# Substitutions in a minibinder against N-alpha-acetyltransferase 40

The target is N-alpha-acetyltransferase 40 from Betaproteobacteria.

Target sequence: MSTDAFTADTEHADTRPQPPAASRNGAFSLHPILVSDPELEYCLQLAHQNMSPYLERRGEQFSDGRWREFAPHSEFYLIVDDLDLTHAHVGFVSVRHDPDCPLALHIGDVQIEATQQNRGAGSTALQSVEHLAQSRGLSELTLNVFRDNPALRLYERFGFQLIDTQFYKYKMRKTL

Starting binder sequence: MKFFFKFSDPDFAKLILKYQEEYLSKAKKLKKKDPELAEEKMEEFKSFLKEFVSSKEFEEIWNKVMKEYKK

Structure prediction before any mutation:
């Protein structure tokens, strides 16, 4: 819920080509988890860490309890660095139904560890979610992002367009 | 308090109702003593609703919530 915003560093995020495999810092893939898996706590702690500054600037606090209660209504995927055997995952993405856009897959979270940003993980996660949506016969992606989150530039470069302005957030959509 | 809308998932609907009741209860208790904080709680609830319900459902819920809040 309070974790709809993307927090990856957008100055260098995600529009860069991946380097050749021999020189790559990572090849990323999405690995599904169940909300009953212990890895959900990793997702919660990363979302808490990344989103707290945005919420606190608005006089709110991140609620672990609320996040856990809503988690069963989303699908979760770890973002895995296939080339780094010492670091099992670098972030996660979650998706759910968009009640306003029945042909859309809504991105609830895209969270990348601070030390793993600017390596193309966020862009790869978005590409993977796009393919997932297409495989389900969906034709749109949607997300919400805090107005002051630099990830806005990543989403615009990835083809998302603003479709609604909410109190602290933009709602964005990409037609596939 | 009850709202006249349907979710296809009854567990999700109960969760929305739970948080609706919490926010409204807090805001109503604050309304006279600290009206700015009461308004902050209502804005937090609005943002919460917009994240999880459709725009059409939001308008229905919000109209009823504001009627109850203004009592």
């Amino acid at each position: 819920m309070s974790t709809d915003a993307f927090t990856a560093d957008t100055e260098h995020a995600d529009t860069r080509p991946q380097p050749p495999a021999a020189s790559r810092n990572g090849a990323f893939s999405l690995h599904p988890i169940l909300v009953s898996d212990p890895e959900l706590e990793y997702c919660l702690q990363l979302a808490h860490q990344n989103m707290s500054p945005y919420l606190e600037r608005r006089g709110e606090q991140f609620s672990d309890g609320r996040w856990r209660e809503f988690a069963p209504h989303s699908e979760f995927y770890l973002i895995v660095d296939d080339l780094d055997l010492t670091h099992a995952h670098v972030g996660f993405v979650s998706v759910r139904h968009d009640p306003d856009c029945p042909l859309a897959l809504h991105i609830g979270d895209v969270q990348i560890e601070a030390t793993q940003q600017n390596r193309g993980a966020g862009s790869t996660a978005l590409q993977s979610v796009e393919h997932l949506a297409q495989s389900r016969g969906l034709s749109e992606l949607t997300l919400n992002v805090f107005r002051d989150n630099p990830a806005l530039r990543l989403y615009e470069r990835f083809g998302f367009q603003l479709i609604d302005t909410q109190f602290y957030k933009y709602k964005m959509r990409k037609t596939l | 308090m009850k709202f006249f809308f349907k979710f296809s998932d009854p567990d999700f609907a109960k969760l929305i109702l739970k948080y609706q009741e919490e926010y409204l209860s807090k805001a109503k208790k604050l309304k006279k003593k600290d009206p700015e904080l009461a308004e902050e709680k209502m804005e937090e609830f609005k943002s919460f609703l917009k994240e999880f319900v459709s725009s059409k459902e939001f308008e229905e819920i919000w109209n009823k919530v504001m009627k109850e809040y203004k009592k």

All structures and outcomes here are computed predictions rather than measurements, and real binding may differ.

1. The first candidate changes binder glutamate 51 to histidine. This helix 3 glutamate forms salt bridges with target Arg96 and Lys169, though it also lies near the target's acidic Asp4. The candidate ranks worse than the starting design, which remains the baseline. No reliable pose emerges, plausibly because a mostly neutral histidine cannot sustain the bridges.

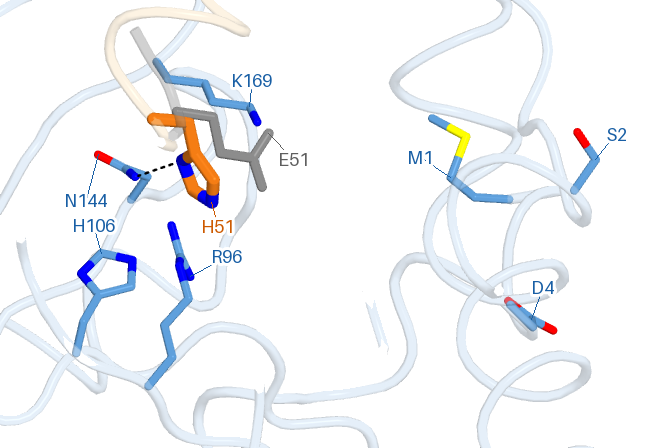
Glutamate 51 to histidine, with the old side chain gray, the new one orange and target residues, including Arg96 and Lys169, blue. Here and below, any dashes link polar atoms that lie close in one sampled model; a bond that most other predictions lack is treated as absent in the text.

2. Next, helix 3 takes phenylalanine 48 to lysine, lysine 50 to arginine and glutamate 51 to aspartate. On the target, the phenylalanine touches Arg66 and Phe70, the lysine Gln166, and the glutamate Arg96 and Lys169. The predicted loss is large, and the binder cannot be placed with confidence. A positive charge beside target Arg66 and a shorter acid at 51 could both contribute.

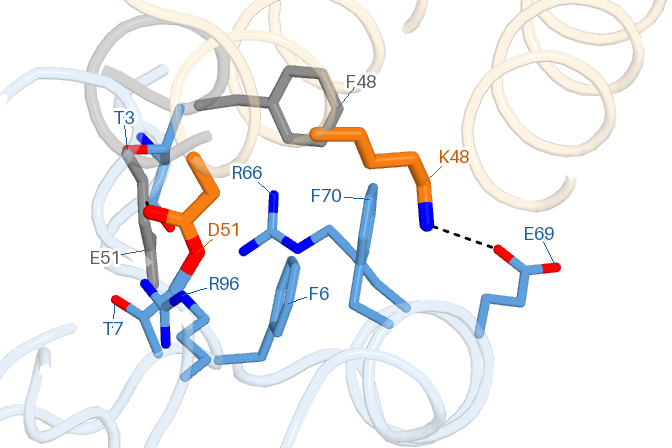
Glutamate 51 to aspartate and phenylalanine 48 to lysine, with target Arg66, Phe70 and Arg96.

3. This candidate combines leucine 15 to alanine, glutamate 43 to leucine and glutamate 51 to lysine. Binder Leu15, in helix 2, rests against target Glu69 and Phe70, while Glu43 meets target Phe167 and Glu51 makes its salt bridges. The calculation strongly disfavors it. The pose is uncertain, but reversing the charge facing target Arg96 and Lys169 is one likely cause.

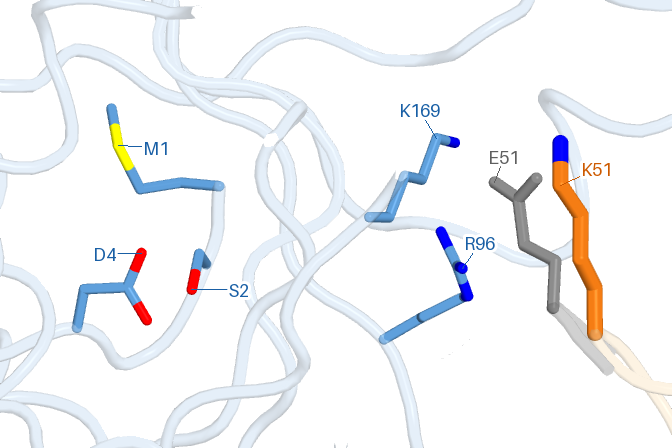
Glutamate 51 to lysine, with target Asp4, Arg96 and Lys169.

4. Here the substitutions are phenylalanine 12 to glycine, glutamate 44 to arginine and phenylalanine 48 to tryptophan. Both phenylalanines contact target Phe70, the first also reaching His73, and the glutamate sits near the like charge of target Glu60. The candidate underperforms in silico, with no dependable pose. Glycine may loosen helix 2, or tryptophan may crowd its neighbors. The starting design is still the baseline.

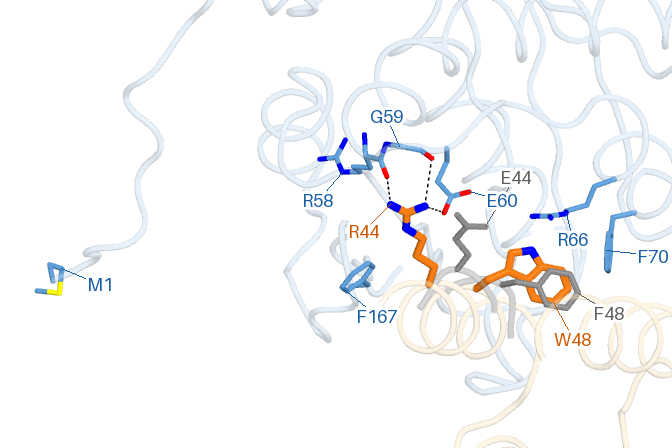
Glutamate 44 to arginine and phenylalanine 48 to tryptophan, with target Glu60, Arg66 and Phe70.

5. Lysine 56 to leucine alters a helix 4 position with no persistent target contact. It ranks better and becomes the baseline. The leucine makes no lasting contact either, although binder Phe52 now meets target Arg96 and binder Ser54 leaves target Pro99. The contacts do not clearly explain the gain, which may be indirect.

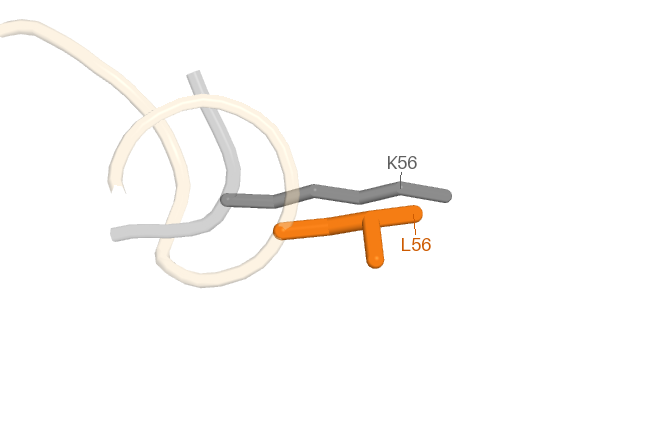
Lysine 56 to leucine, with no target residue near enough to draw.

6. Aspartate 11 to glycine, serine 47 to aspartate and phenylalanine 52 to tyrosine come together. Binder Asp11 has no regular partner; in helix 3, Ser47 hydrogen-bonds to target Gln166, and Phe52 lies against target Phe70 and Arg96. The result is a predicted gain, and all three carry forward. Asp47 hydrogen-bonds to the backbone of target Phe167 and Tyr168, Tyr52 keeps the old ring's contacts, and Gly11 grazes target His73. A carboxylate suits backbone amides, so Asp47 may help, even as binder Lys50 loses a salt bridge to target Asp164. Its share is not isolated.

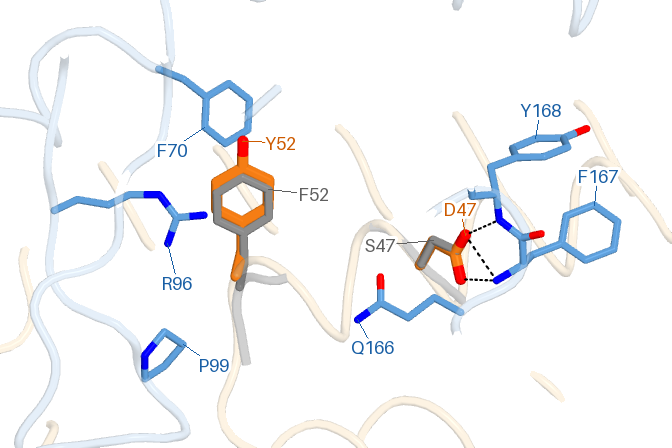
Phenylalanine 52 to tyrosine and serine 47 to aspartate, with target Phe70, Arg96, Phe167 and Tyr168.

7. The next candidate makes phenylalanine 7 to asparagine, aspartate 47 to serine and serine 54 to aspartate. Binder Phe7, in helix 1, is off the interface, Asp47 holds the target backbone, and loop residue Ser54 touches target Pro99. It ranks far worse. Ser47 returns to target Gln166, and Asp54 lies against target Pro99 and Asp100. The lost backbone bonds are a likely cause, though adjacent acids or a fold weakened by Asn7 could also matter.

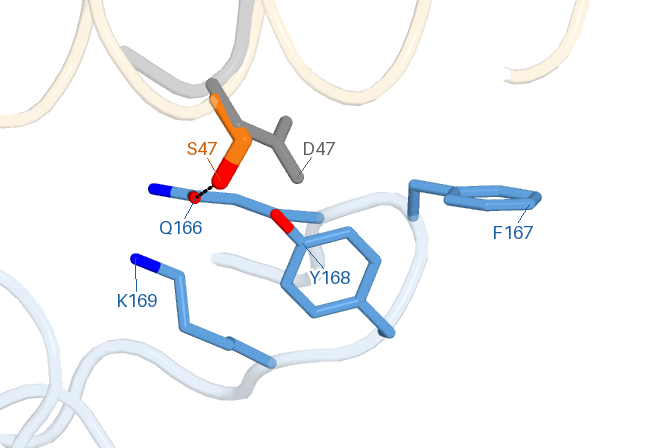
Aspartate 47 to serine, with target Gln166, Phe167 and Tyr168.

8. Tyrosine 19 to methionine replaces a helix 2 ring that nestles among target Arg66, Glu69 and Phe70 and hydrogen-bonds to Glu69. This is disfavored by the calculation. Methionine still reaches Arg66 and Phe70 but gives up Glu69. Nearby, binder Tyr23 and Phe48 lose interactions with target Arg66, while binder Glu22 gains a salt bridge to it. The tyrosine therefore seems to organize this patch as well as filling it.

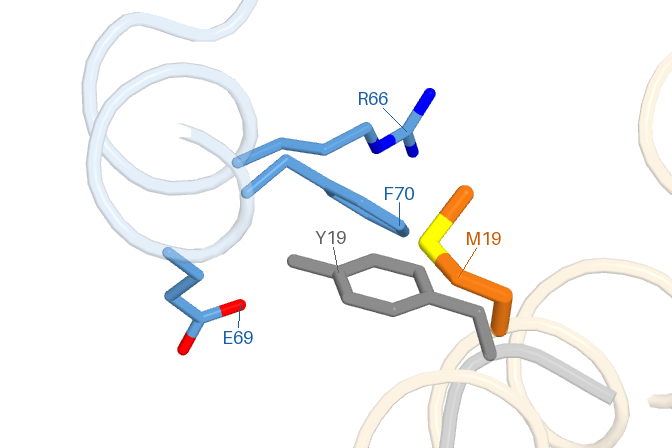
Tyrosine 19 to methionine, with target Arg66, Glu69 and Phe70.

9. Leucine 15 to methionine joins glutamate 40 to aspartate and glutamate 51 to alanine. Binder Leu15 contacts target Glu69 and Phe70, Glu40 skims target Phe167 and Tyr168, and Glu51 pairs with target Arg96 and Lys169. A large predicted loss follows, without a trustworthy pose. Alanine cannot form salt bridges, which fits the earlier losses at 51, but the other substitutions may add to the cost.

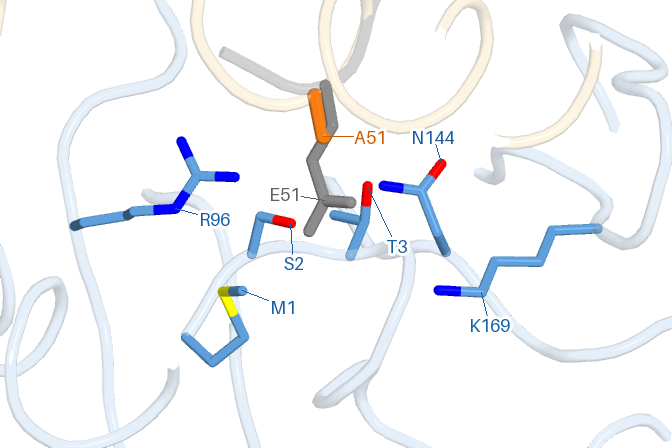
Glutamate 51 to alanine, with target Arg96, Asn144 and Lys169.

10. Helix 3 now receives glutamate 40 to methionine, glutamate 44 to threonine and aspartate 47 to arginine. Binder Glu40 brushes target Phe167 and Tyr168, whose backbone Asp47 holds, and Glu44 touches target Glu60 and Tyr168. The candidate underperforms badly in silico. The pose shifts, with Thr44 hydrogen-bonding to target Glu60 and Arg47 forming a salt bridge to it. These attractive pairings apparently cannot replace the lost backbone bonds.

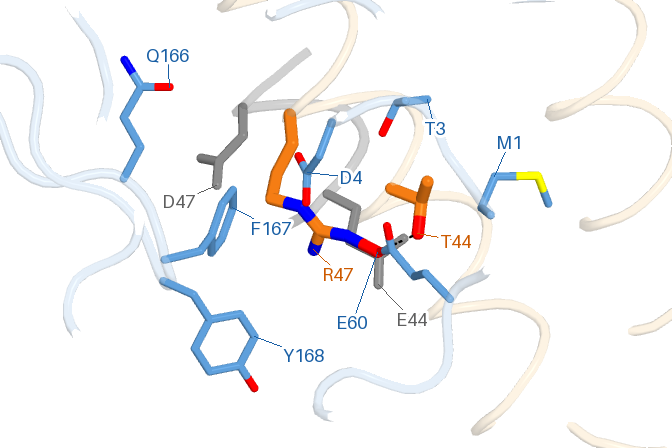
Aspartate 47 to arginine and glutamate 44 to threonine, with target Thr3, Glu60 and Phe167.

11. This candidate carries phenylalanine 12 to leucine, isoleucine 16 to valine and leucine 37 to arginine. Binder Phe12 touches target Phe70 and His73, Ile16 touches the same Phe70, and Leu37 in helix 3 has no consistent partner. The calculation favors it, making it the baseline. Leu12 retains the ring's contacts, Val16 only just reaches Phe70, and Arg37 forms a salt bridge with target Glu60. That charge pair may explain the gain, though the substitutions are not tested separately.

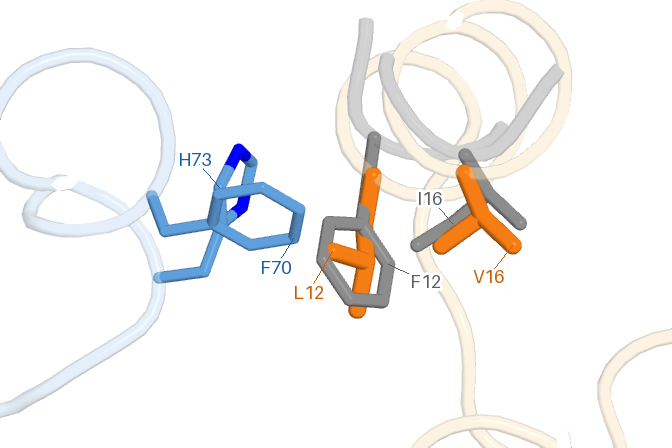
Phenylalanine 12 to leucine and isoleucine 16 to valine, with target Phe70 and His73.

12. Tyrosine 19 to phenylalanine, tyrosine 23 to aspartate and aspartate 47 to asparagine all involve hydrogen-bonding residues. Their respective target partners are Glu69, Arg66 and the backbone of Phe167 and Tyr168. The candidate ranks far worse, and its placement is unresolved. Removing the hydroxyl at 19 and the charge at 47 may weaken separate patches at once.

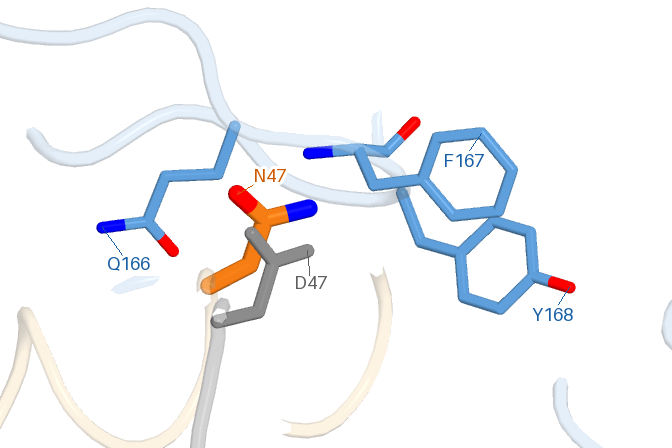
Aspartate 47 to asparagine, overlaid on the baseline pose, with target Gln166, Phe167 and Tyr168.

13. Tyrosine 19 to asparagine is tried alone, at the ring contacting target Arg66, Glu69 and Phe70. The predicted loss is large. Asparagine hydrogen-bonds to Arg66 and still touches Phe70, but like methionine it misses Glu69. The position appears to need tyrosine's bulk and reach, which a short polar group cannot supply.

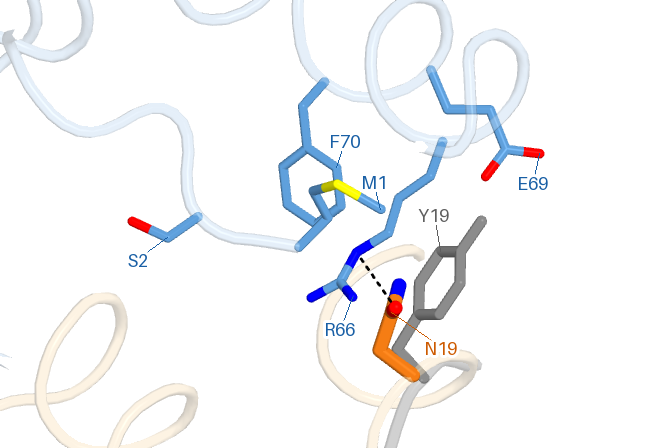
Tyrosine 19 to asparagine, with target Arg66, Glu69 and Phe70.

14. Next come leucine 12 to isoleucine, leucine 15 to methionine and lysine 41 to glutamate. Both leucines lean on target Phe70, and the helix 3 lysine forms a salt bridge with target Glu60. The combination is strongly disfavored by the calculation. Ile12 keeps target His73 but loses Phe70, Met15 preserves the old contacts, and Glu41 faces the like charge of Glu60. Repulsion and poorer packing are both plausible causes.

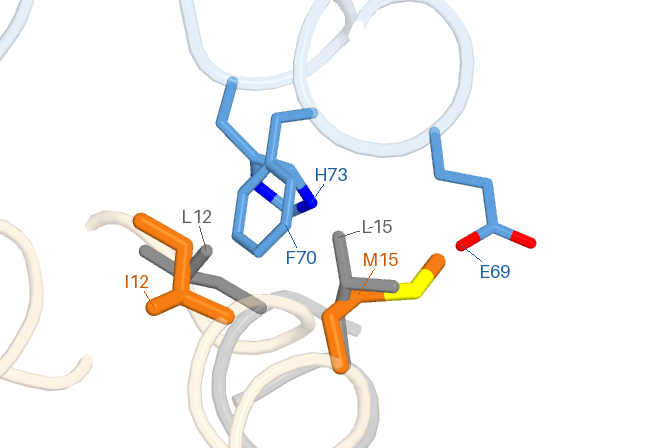
Leucine 15 to methionine and leucine 12 to isoleucine, with target Glu69, Phe70 and His73.

15. Lysine 41 to tyrosine accompanies serine 54 to proline and phenylalanine 58 to alanine. Binder Lys41 pairs with target Glu60, Ser54 lightly contacts target Pro99 and Asp100, and Phe58 in helix 4 has no stable target contact. This candidate outperforms the baseline in silico and replaces it. Tyr41 lies against Glu60 and Pro54 against Pro99, while binder Lys26 gains a salt bridge to Glu60 and binder Glu40 settles onto target Phe167. Added packing and a stiffer loop may each help.

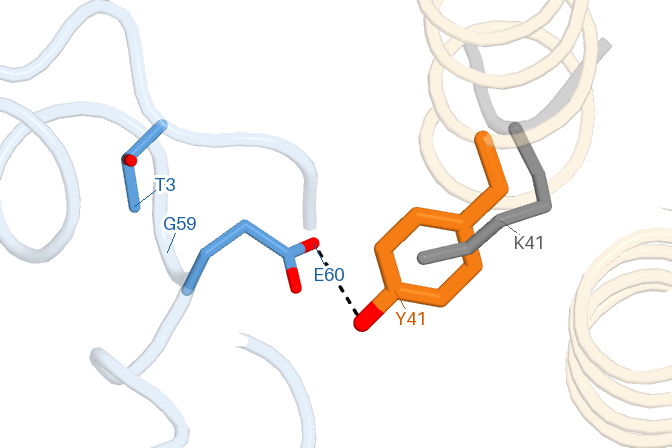
Lysine 41 to tyrosine, with target Thr3, Gly59 and Glu60.

16. Phenylalanine 3 to leucine, leucine 15 to valine and phenylalanine 48 to leucine each shrink a hydrophobic side chain. Binder Phe3 lies outside the interface, Leu15 meets target Glu69 and Phe70, and Phe48 meets target Arg66 and Phe70. The candidate ranks worse. Val15 and Leu48 keep those partners but perhaps fill the space less well, and binder Lys26 loses its bridge to target Glu60.

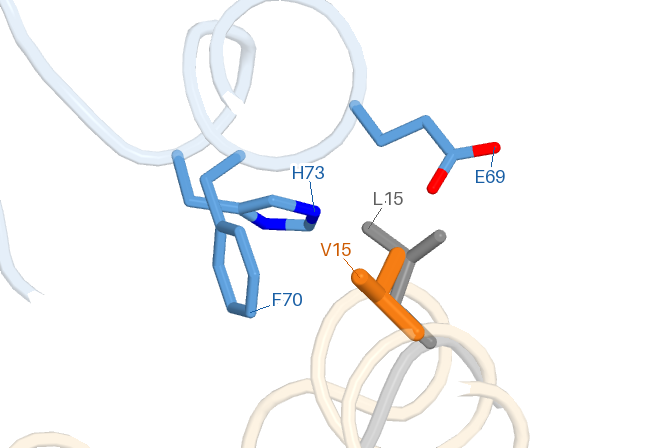
Leucine 15 to valine, with target Glu69, Phe70 and His73.

17. Phenylalanine 48 to leucine, by itself, replaces the ring resting on target Arg66 and Phe70. It brings a predicted loss, so the baseline stands. Leucine retains only Phe70, while binder Lys26 loses its bridge to target Glu60 and binder Asp47 parts from target Gln166. Since Leu48 does reach Arg66 in the previous candidate, the likelier common explanation is that a broad ring seats the helix better.

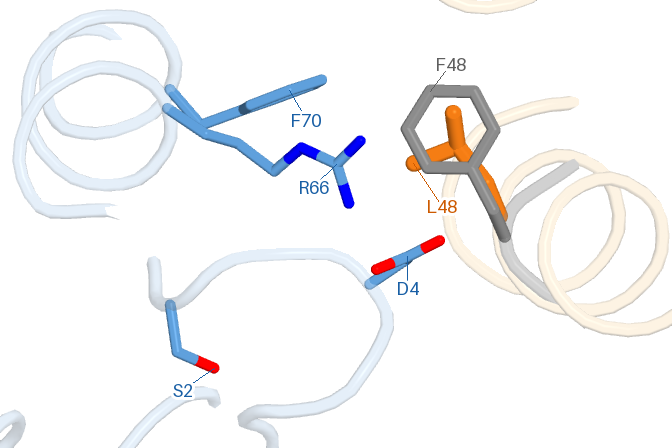
Phenylalanine 48 to leucine, with target Arg66 and Phe70.

The best design is candidate 15, which also carries the substitutions of candidates 5, 6 and 11. It ranks far better than the start, and its interface is predicted with confidence.

Final binder sequence: MKFFFKFSDPGLAKLVLKYQEEYLSKAKKLKKKDPERAEEYMEEFKDFLKEYVPSLEAEEIWNKVMKEYKK

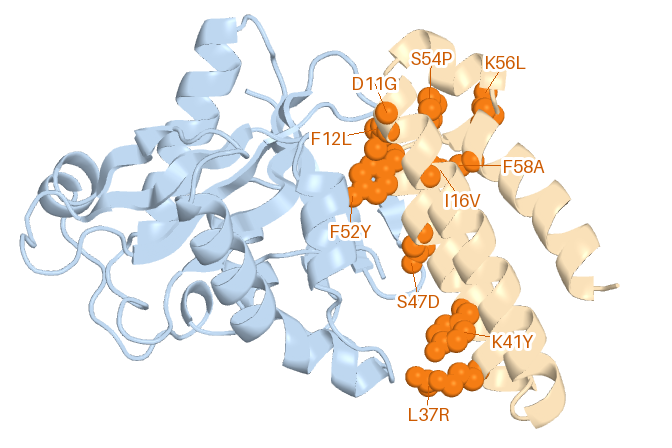
The final complex, with the target pale blue, the binder pale orange and side chains that differ from the start as orange spheres.

The predictions favor two acidic anchors on binder helix 3: glutamate at 51 for target Arg96 and Lys169, and aspartate at 47 for the backbone of target Phe167 and Tyr168. The case for Asp47 is consistent but rests on combined substitutions. Around target Phe70 they favor a hydrophobic cluster, with tyrosine at binder position 19 reaching target Glu69 and phenylalanine at 48, both supported by single substitutions. Binder Leu12, Leu15 and Tyr52 complete that cluster, and Tyr23 hydrogen-bonds to target Arg66.

At the edges, the favored design meets target Glu60 with Lys26 and Tyr41, and target Pro99 with Pro54, while its Arg37 ends up bonded to the backbone of target Arg58. The predictions argue against neutralizing or reversing either acidic anchor, replacing the rings at 19 and 48 with nonaromatic side chains and, more tentatively, placing further acids beside target Glu60 or Asp100.